Side-chain preferences of a minibinder against a plant v-SNARE domain

An arginine stood out on the target's helical surface, where acidic and aromatic side chains from different helices of an 80-residue minibinder converged on it. The target was a vesicle transport v-SNARE N-terminal domain-containing protein from Mesangiospermae, possibly represented by a single domain. All structures and binding outcomes described here were predicted by computation, and none came from an assay.

Target sequence: MSEVFEGYERQYCELSTNLSRKCSSASLLPDGDQKKEKYSEIQSGLDDADALIRKMDLEARSLQPNVKAMLLAKLREYKSDLNKLKREFKRISSSDAHEELLESGKADPNVVHSHFCFDFA

Starting binder sequence: PSEEQRARTRALPRLVEALRQPEYFPHLEPEDQAIVRSAAAALEASGGQPYVSDLKVNYMKRLLPIAEYKKREEERRRAA

The two are predicted to dock like this:
């Protein structure tokens, strides 16, 4: 198993969990300069997460076929997760100007509770 | 509910069980330990079927590689 890949993977997972926390806490901030600064930090971190995925992709492709296939399958999942986080960030950063609910209707049970204390805080 | 949402609901108990194992839980940051405990409490309160977001499940999924890495790193330090 590649220690280089595992190092990038750890960095990515730590960054990604940090970004998830920042998105949750930023969505709770009142509009203002602090919220805008937090959004800027999140965007920069998303760019760094993309870079880590590219480093992991490059490392995985240098490995033996069985290991390569397993790691590339894992990376596909990380890419999908990161894209979901990017979409959520785009939604909260846009909707905070005029939108209260995260999804259509009040019948979305996954995000309906009014605070994230169960999820992240 | 989509099949992805149902899979996430089924995955949460397994994630919580794994993250609470003695070889993983101590390696989590205190904030993450609280999240795992909160998820365990929600599972118990809901009878094992709490509603969960993609973001929460994905967050908890990412804790496993972090904990595994820290466990292995600590083992290397103690062996060296």
């Amino acid at each position: 198993m590649s220690e280089v890949f595992e190092g990038y993977e750890r960095q990515y997972c730590e960054l990604s969990t940090n970004l998830s926390r920042k998105c949750s806490s930023a969505s709770l901030l009142p509009d203002g300069d602090q919220k805008k600064e937090k959004y800027s930090e999140i965007q920069s971190g998303l760019d760094d997460a993309d870079a880590l995925i590219r480093k992991m992709d490059l490392e995985a492709r240098s490995l033996q076929p069985n290991v390569k296939a397993m790691l590339l399958a894992k990376l596909r999942e990380y890419k999908s997760d990161l894209n979901k986080l990017k979409r959520e960030f785009k939604r909260i950063s846009s909707s905070d100007a005029h939108e209260e609910l995260l999804e259509s209707g009040k019948a979305d049970p996954n995000v309906v509770h009014s605070h994230f204390c169960f999820d992240f805080a | 509910p989509s099949e992805e949402q149902r899979a996430r609901t089924r995955a949460l108990p397994r994630l919580v069980e794994a993250l609470r194992q003695p070889e993983y839980f101590p390696h989590l940051e205190p904030e993450d330990q609280a999240i795992v405990r909160s998820a365990a409490a929600a599972l118990e309160a809901s009878g094992g079927q709490p509603y969960v977001s993609d973001l929460k499940v994905n967050y908890m999924k990412r804790l496993l590689p972090i904990a595994e890495y820290k466990k292995r790193e600590e083992e290397r330090r103690r062996a060296a």

That arginine, target Arg21, met Glu31 and Asp32 from the binder's second helix and Tyr59 from its third, which supplied most of the interface. Each design introduced one mutation into the best binder so far, called the baseline, and was compared with it.

The first design carried Glu31→Asp, shortening a side chain that formed a salt bridge with target Arg21. It ranked lower, and no binding mode could be assigned with confidence. Aspartate kept the charge but may have lacked the reach.

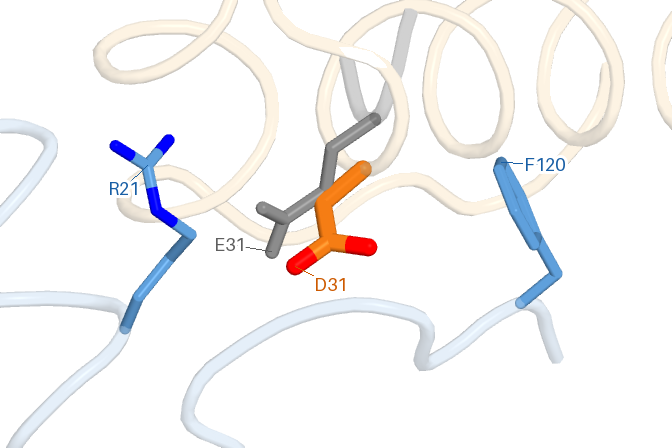
Glu31→Asp beside target Arg21 and Phe120, with the old side chain in gray, the new one in orange and target residues in blue. Here and below, any dashes link polar atoms that lie close in one sampled model; a bond that most other predictions lack is treated as absent in the text.

Leu55→Phe altered a third-helix residue that rested against target Glu88 and Phe120. The mutation was predicted to weaken binding, and the binder's placement became uncertain. A rigid ring perhaps fitted poorly into the space that leucine had occupied.

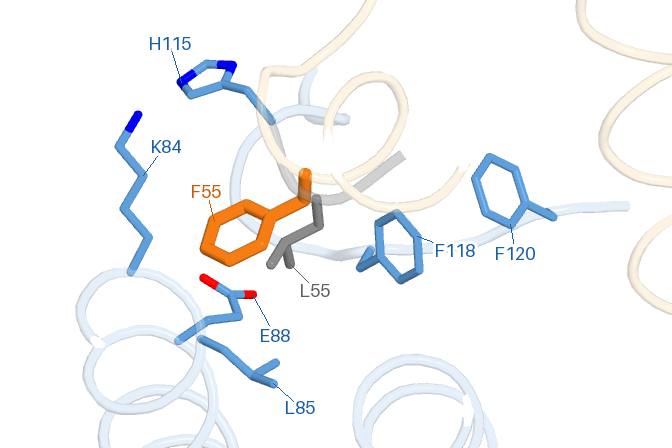
Leu55→Phe among target Lys84, Leu85, Glu88, His115, Phe118 and Phe120.

Next along the helix, Lys56→Val replaced a long side chain lying against target Phe118. Predicted binding was reduced, and no reliable complex emerged. Valine is short and branched near the backbone, which could have cost both reach and helical stability.

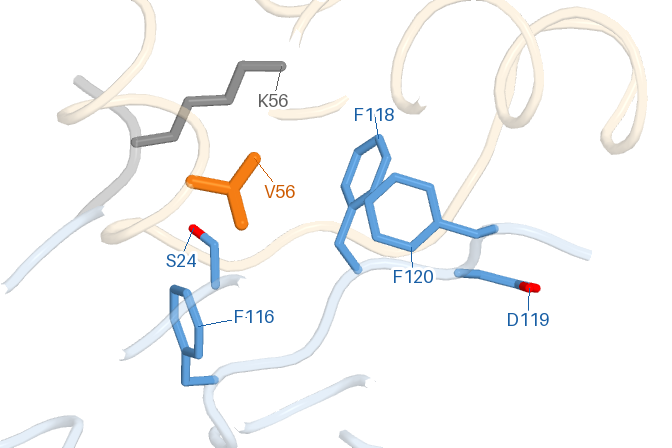
Lys56→Val near target Ser24, Phe116, Phe118, Asp119 and Phe120.

With the starting sequence still the baseline, Glu73→Gln neutralized a residue late in the third helix that had no persistent contact with the target. This design ranked far higher and became the baseline. Gln73 made no lasting contact either, although binder Leu55 now met target His115. The contacts did not explain so large a gain; less repulsion from the acidic start of the target's helix was one possibility.

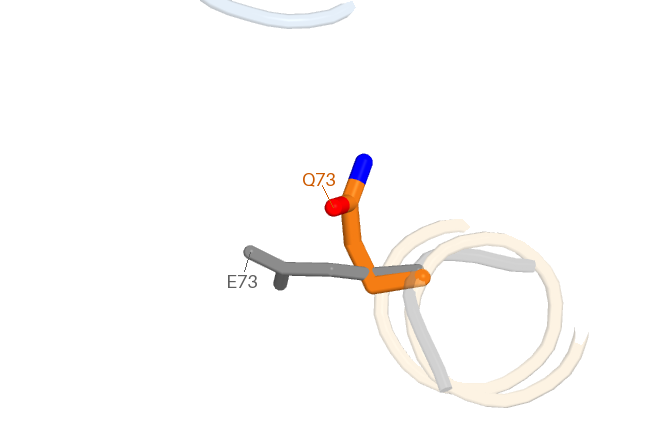
Glu73→Gln, with no target residue close enough to be drawn.

Lys70→Tyr, a turn earlier in the same helix, replaced a lysine that only grazed target Glu14. Predicted binding improved, and the mutation was carried forward. Tyr70 lay against target Arg10 and hydrogen-bonded to Glu14, while binder Arg72 gained packing against target Glu6 and binder Glu31 lost its packing against target Arg21. Tyrosine probably suited this spot by offering a flat face to the arginine and a hydroxyl to the glutamate.

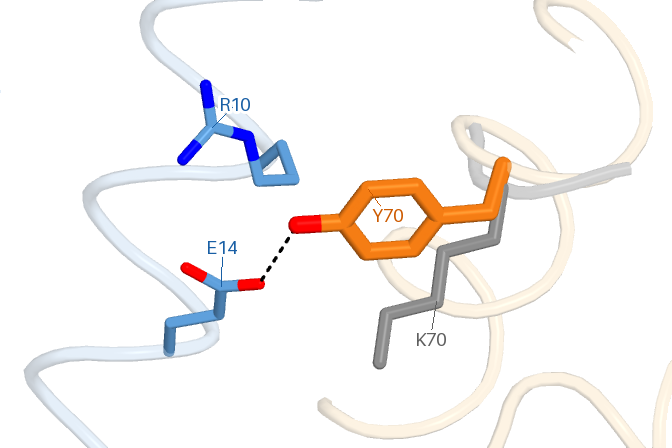
Lys70→Tyr with target Arg10 and Glu14.

Lys61→Arg exchanged one positive side chain for another midway along the third helix, where the lysine formed a salt bridge with target Glu77. Predicted binding was essentially unchanged, so lysine stayed. Arg61 only brushed that glutamate, and binder Arg72 lost its packing against target Glu6. The salt bridge at position 61 therefore seemed to contribute little.

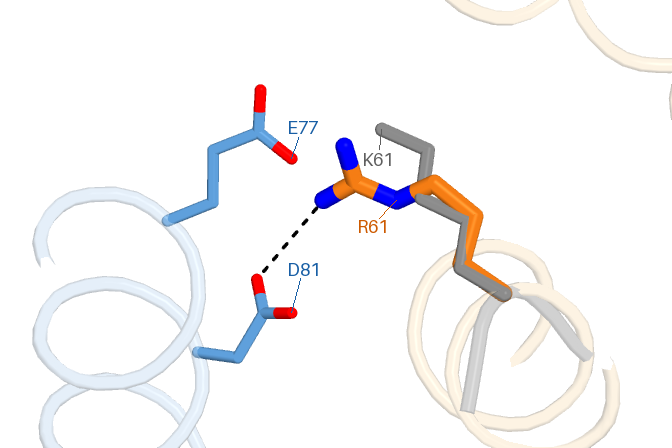
Lys61→Arg with target Glu77 and Asp81.

Leu63→Tyr enlarged a third-helix residue in marginal contact with target Thr17. The design ranked far lower. Tyr63 found no stable partner on the target, and neighboring contacts changed: binder Tyr59 lost its hydrogen bond to target Arg21, and binder Leu55 parted from target Glu88. Binder Arg62 exchanged contact with target Cys13 for hydrogen bonds to Ser16 and Ser20. The extra bulk apparently disturbed the surrounding interface.

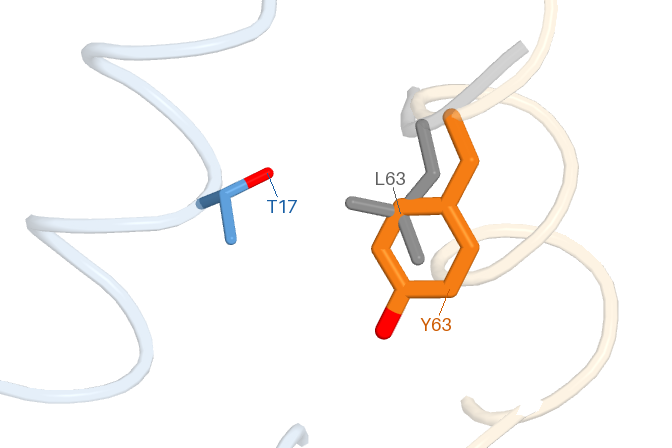
Leu63→Tyr beside target Thr17.

Tyr59→Thr replaced a residue that lay across target Thr17, Ser20, Arg21 and Phe118 and hydrogen-bonded to the arginine. Predicted binding was greatly reduced. Thr59 held no consistent contact, and the binder shifted, losing the salt bridge from its Asp54 to target Lys84, the contact of its Leu55 with target Glu88 and the hydrogen bond from its Asn58 to target Asp81. These wider losses suggested that the ring, spanning the target's helix and loop, helped to position the whole binder.

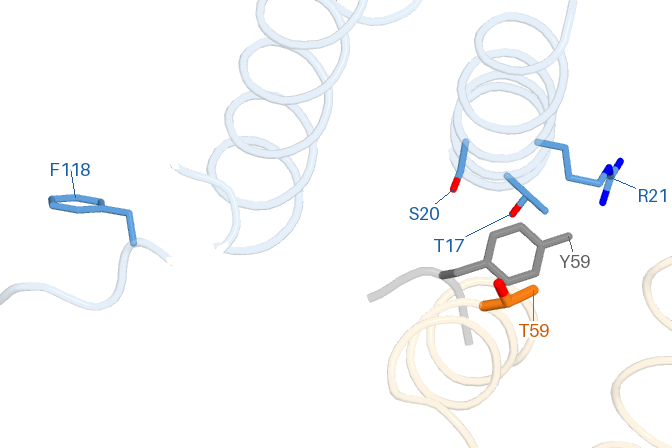
Tyr59→Thr among target Thr17, Ser20, Arg21 and Phe118.

Farther along the third helix, Tyr69→Gln put a flexible amide in place of a ring that leaned on target Glu6 and Arg10. The mutation was predicted to weaken binding sharply. No dependable arrangement of the complex was found, so the loss of a broad packing surface was only a likely explanation.

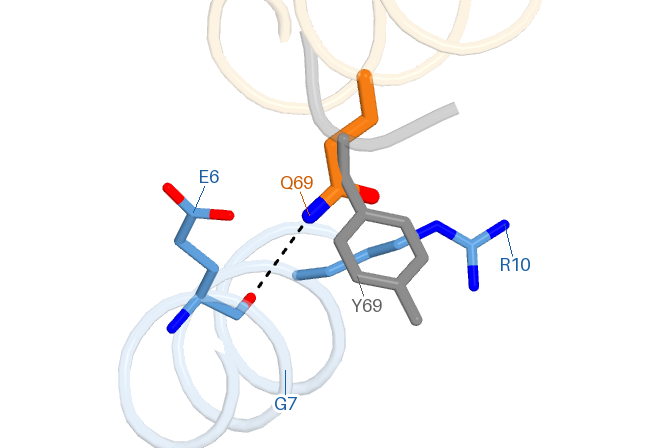
Tyr69→Gln with target Glu6, Gly7 and Arg10.

Tyr69→Asn substituted a shorter amide for the same ring against target Glu6 and Arg10. It too ranked far lower, with the binder's position unresolved. Asparagine presumably could not cover the surface that tyrosine had covered, and its poor fit to helices may have added to the cost.

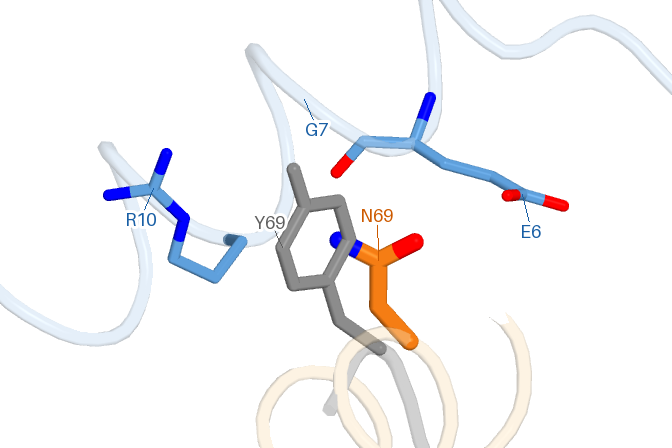
Tyr69→Asn laid onto the baseline's pose, with target Glu6, Gly7 and Arg10.

Lys56→Gln removed the charge from a lysine that, in the current baseline, touched target Phe120 and hydrogen-bonded to the backbone of Cys117 and Asp119 in the same loop. The ranking hardly moved, and the mutation was not retained. Gln56 preserved those interactions and also settled against target Cys117, while binder Leu12 reached target Phe120. Taken with the valine result on an earlier baseline, this implied that length and hydrogen-bond donation mattered more here than charge.

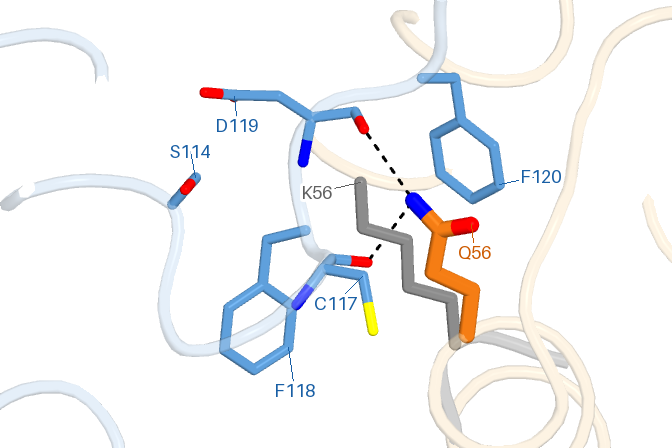
Lys56→Gln beside target Ser114, Cys117, Phe118, Asp119 and Phe120.

Pro65→Val changed a residue within the third helix that sat against target Glu9 and Cys13. It was predicted to strengthen binding and joined Gln73 and Tyr70 in the baseline. Val65 kept the same partners. Binder Arg62 gained hydrogen bonds to target Ser16 and Ser20 while leaving target Tyr78, and binder Arg72 lost packing against target Glu6. Because proline cannot donate a backbone hydrogen bond, valine plausibly made the helix more regular while preserving a small nonpolar contact.

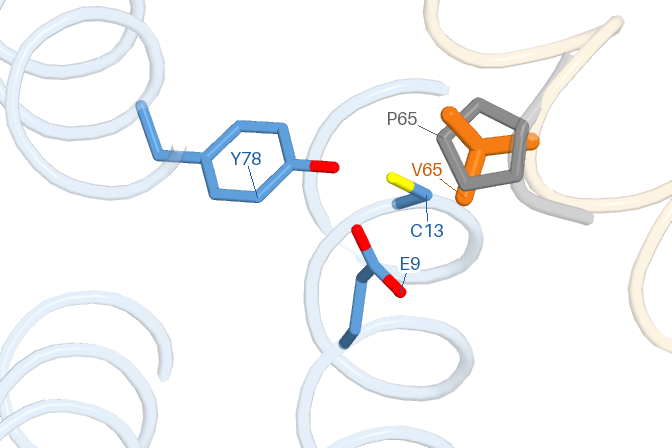
Pro65→Val with target Glu9, Cys13 and Tyr78.

Tyr59→Ser kept a hydroxyl but removed the ring that still contacted target Thr17, Ser20, Arg21 and Phe118. This design ranked far below the new baseline. Ser59 did not engage the target steadily, the binder moved, and its Arg62 traded a hydrogen bond with target Ser20 for one with Thr17. As with threonine, a hydroxyl close to the backbone seemed unable to replace tyrosine's reach and surface.

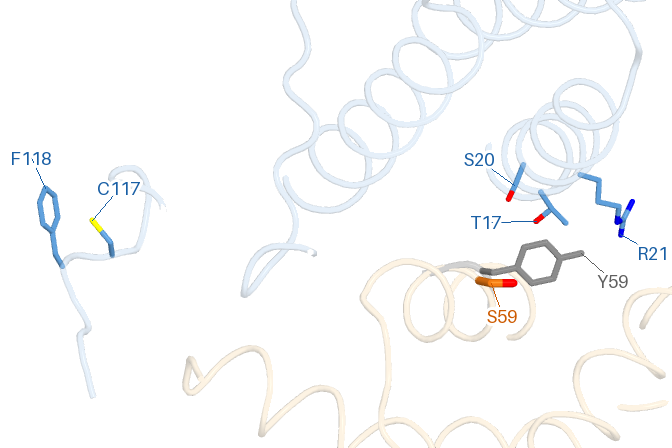
Tyr59→Ser among target Thr17, Ser20, Arg21, Cys117 and Phe118.

Tyr69→Gln was then made in the Val65 baseline, where the ring still rested on target Glu6 and Arg10. Predicted binding again fell steeply. This time the contacts could be read: Gln69 touched both residues and hydrogen-bonded to target Glu9 and the backbone of target Glu6. Binder Tyr70, however, lost its hold on target Arg10 and Glu14. The adjacent tyrosines may have worked as a pair, for which new hydrogen bonds were no substitute.

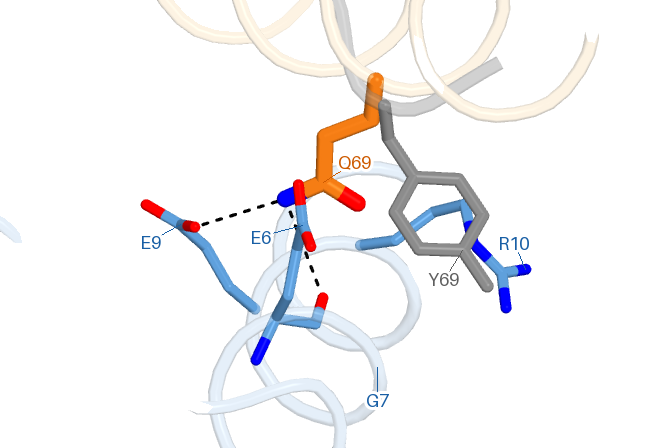
Tyr69→Gln with target Glu6, Gly7, Glu9 and Arg10.

In the binder's first helix, Gln5→Phe placed an aromatic ring at a position without sustained target contact. Predicted binding stayed about the same, and the baseline was kept. Phe5 also failed to settle on the target, so its hydrophobic surface probably had little to act on.

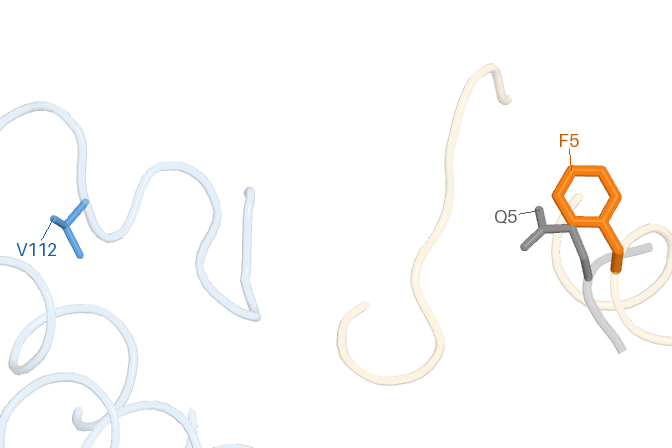
Gln5→Phe with target Val112.

Tyr69→Asp introduced a negative charge where the ring met target Glu6 and Arg10. The result was a large reduction in predicted binding. Asp69 touched target Arg10 and formed a salt bridge with it, but sat close to the like charge of target Glu6, and binder Tyr70 again lost its contacts with target Arg10 and Glu14. Repulsion may have contributed, although the neutral amides had also fared badly, pointing to the missing ring as the common cause.

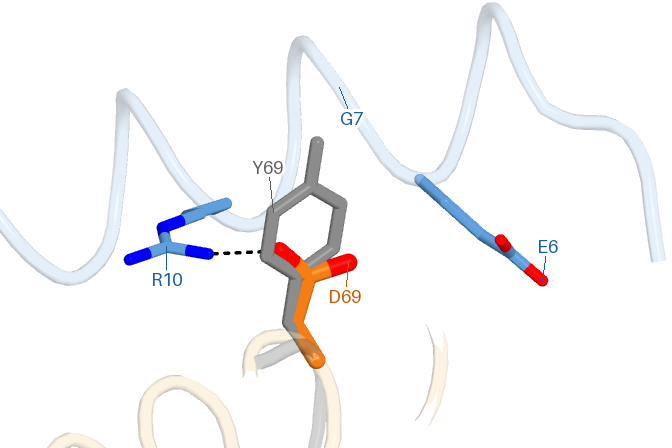
Tyr69→Asp with target Glu6, Gly7 and Arg10.

Tyr24→His altered a binder loop residue that had no regular partner on the target. The design ranked about level with the baseline and was not adopted. His24 likewise stayed out of the interface, which probably accounted for the tolerance.

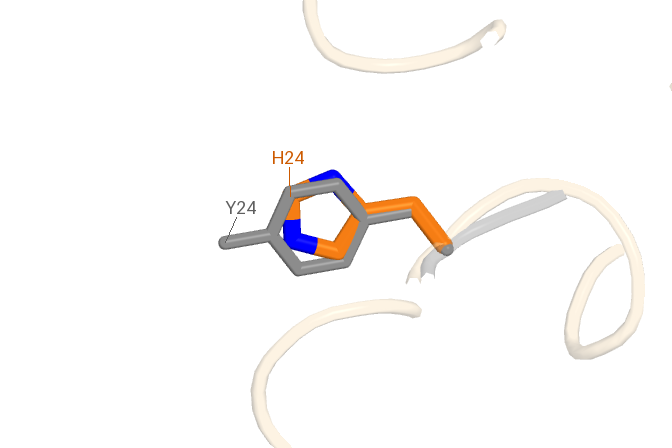
Tyr24→His, with no target residue near enough to be shown.

Tyr59→Asp put a carboxylate in place of the ring that spanned target Thr17, Ser20, Arg21 and Phe118. It was predicted to weaken binding greatly, and the binder could not be placed reliably. A charge complementary to the arginine apparently did not make up for the lost ring, in keeping with the threonine and serine results.

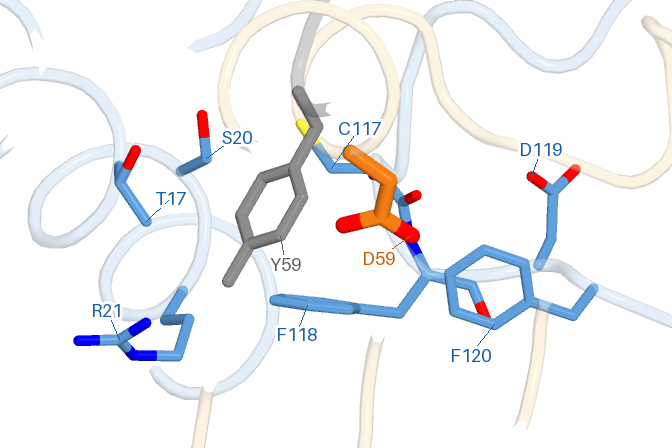
Tyr59→Asp laid onto the baseline's pose, with target residues including Thr17, Ser20, Arg21 and Phe118.

The best design overall combined Pro65→Val, Lys70→Tyr and Glu73→Gln. It ranked far higher than the starting binder, and its interface was predicted with confidence.

Final binder sequence: PSEEQRARTRALPRLVEALRQPEYFPHLEPEDQAIVRSAAAALEASGGQPYVSDLKVNYMKRLLVIAEYYKRQEERRRAA

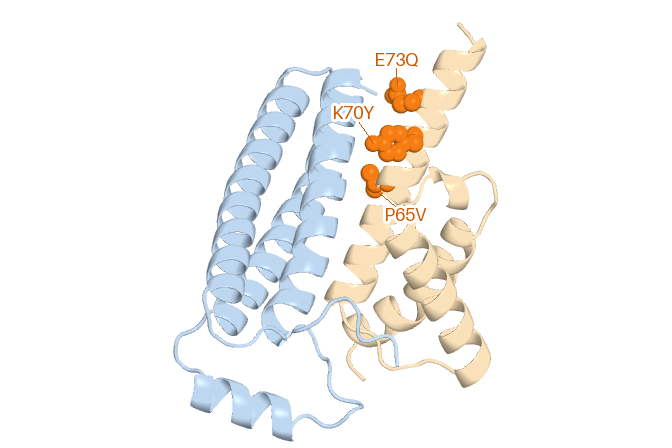
The whole final complex, with the target in pale blue, the binder in pale orange and the side chains that differ from the start as orange spheres.

Against this target, the predictions favored a long binder helix with aromatic residues at separate patches: Tyr59 across target Thr17, Ser20, Arg21 and Phe118, and Tyr69 with Tyr70 around target Arg10. Between them, nonpolar Val65 and Ile66 covered target Cys13, with valine preferred to proline. Position 55 favored leucine over phenylalanine, position 56 a long hydrogen-bond donor, position 31 glutamate over aspartate, and position 73 glutamine over glutamate, although of these only Leu55 was among the final interface contacts.

Polar pairs completed the modelled interface, though none was tested by mutation. Binder Asp32 and Asp54 met target Arg21 and Lys84 respectively, binder Asn58 and Arg62 met target Asp81, and binder Arg72 and Arg76 met the acidic patch of target Glu3 and Glu6. The predictions disfavored added aromatic bulk at positions 55 and 63, shortened side chains at 31 and 56, and, most consistently, smaller polar or acidic replacements for Tyr59 and Tyr69, even when these offered a new hydrogen bond or salt bridge.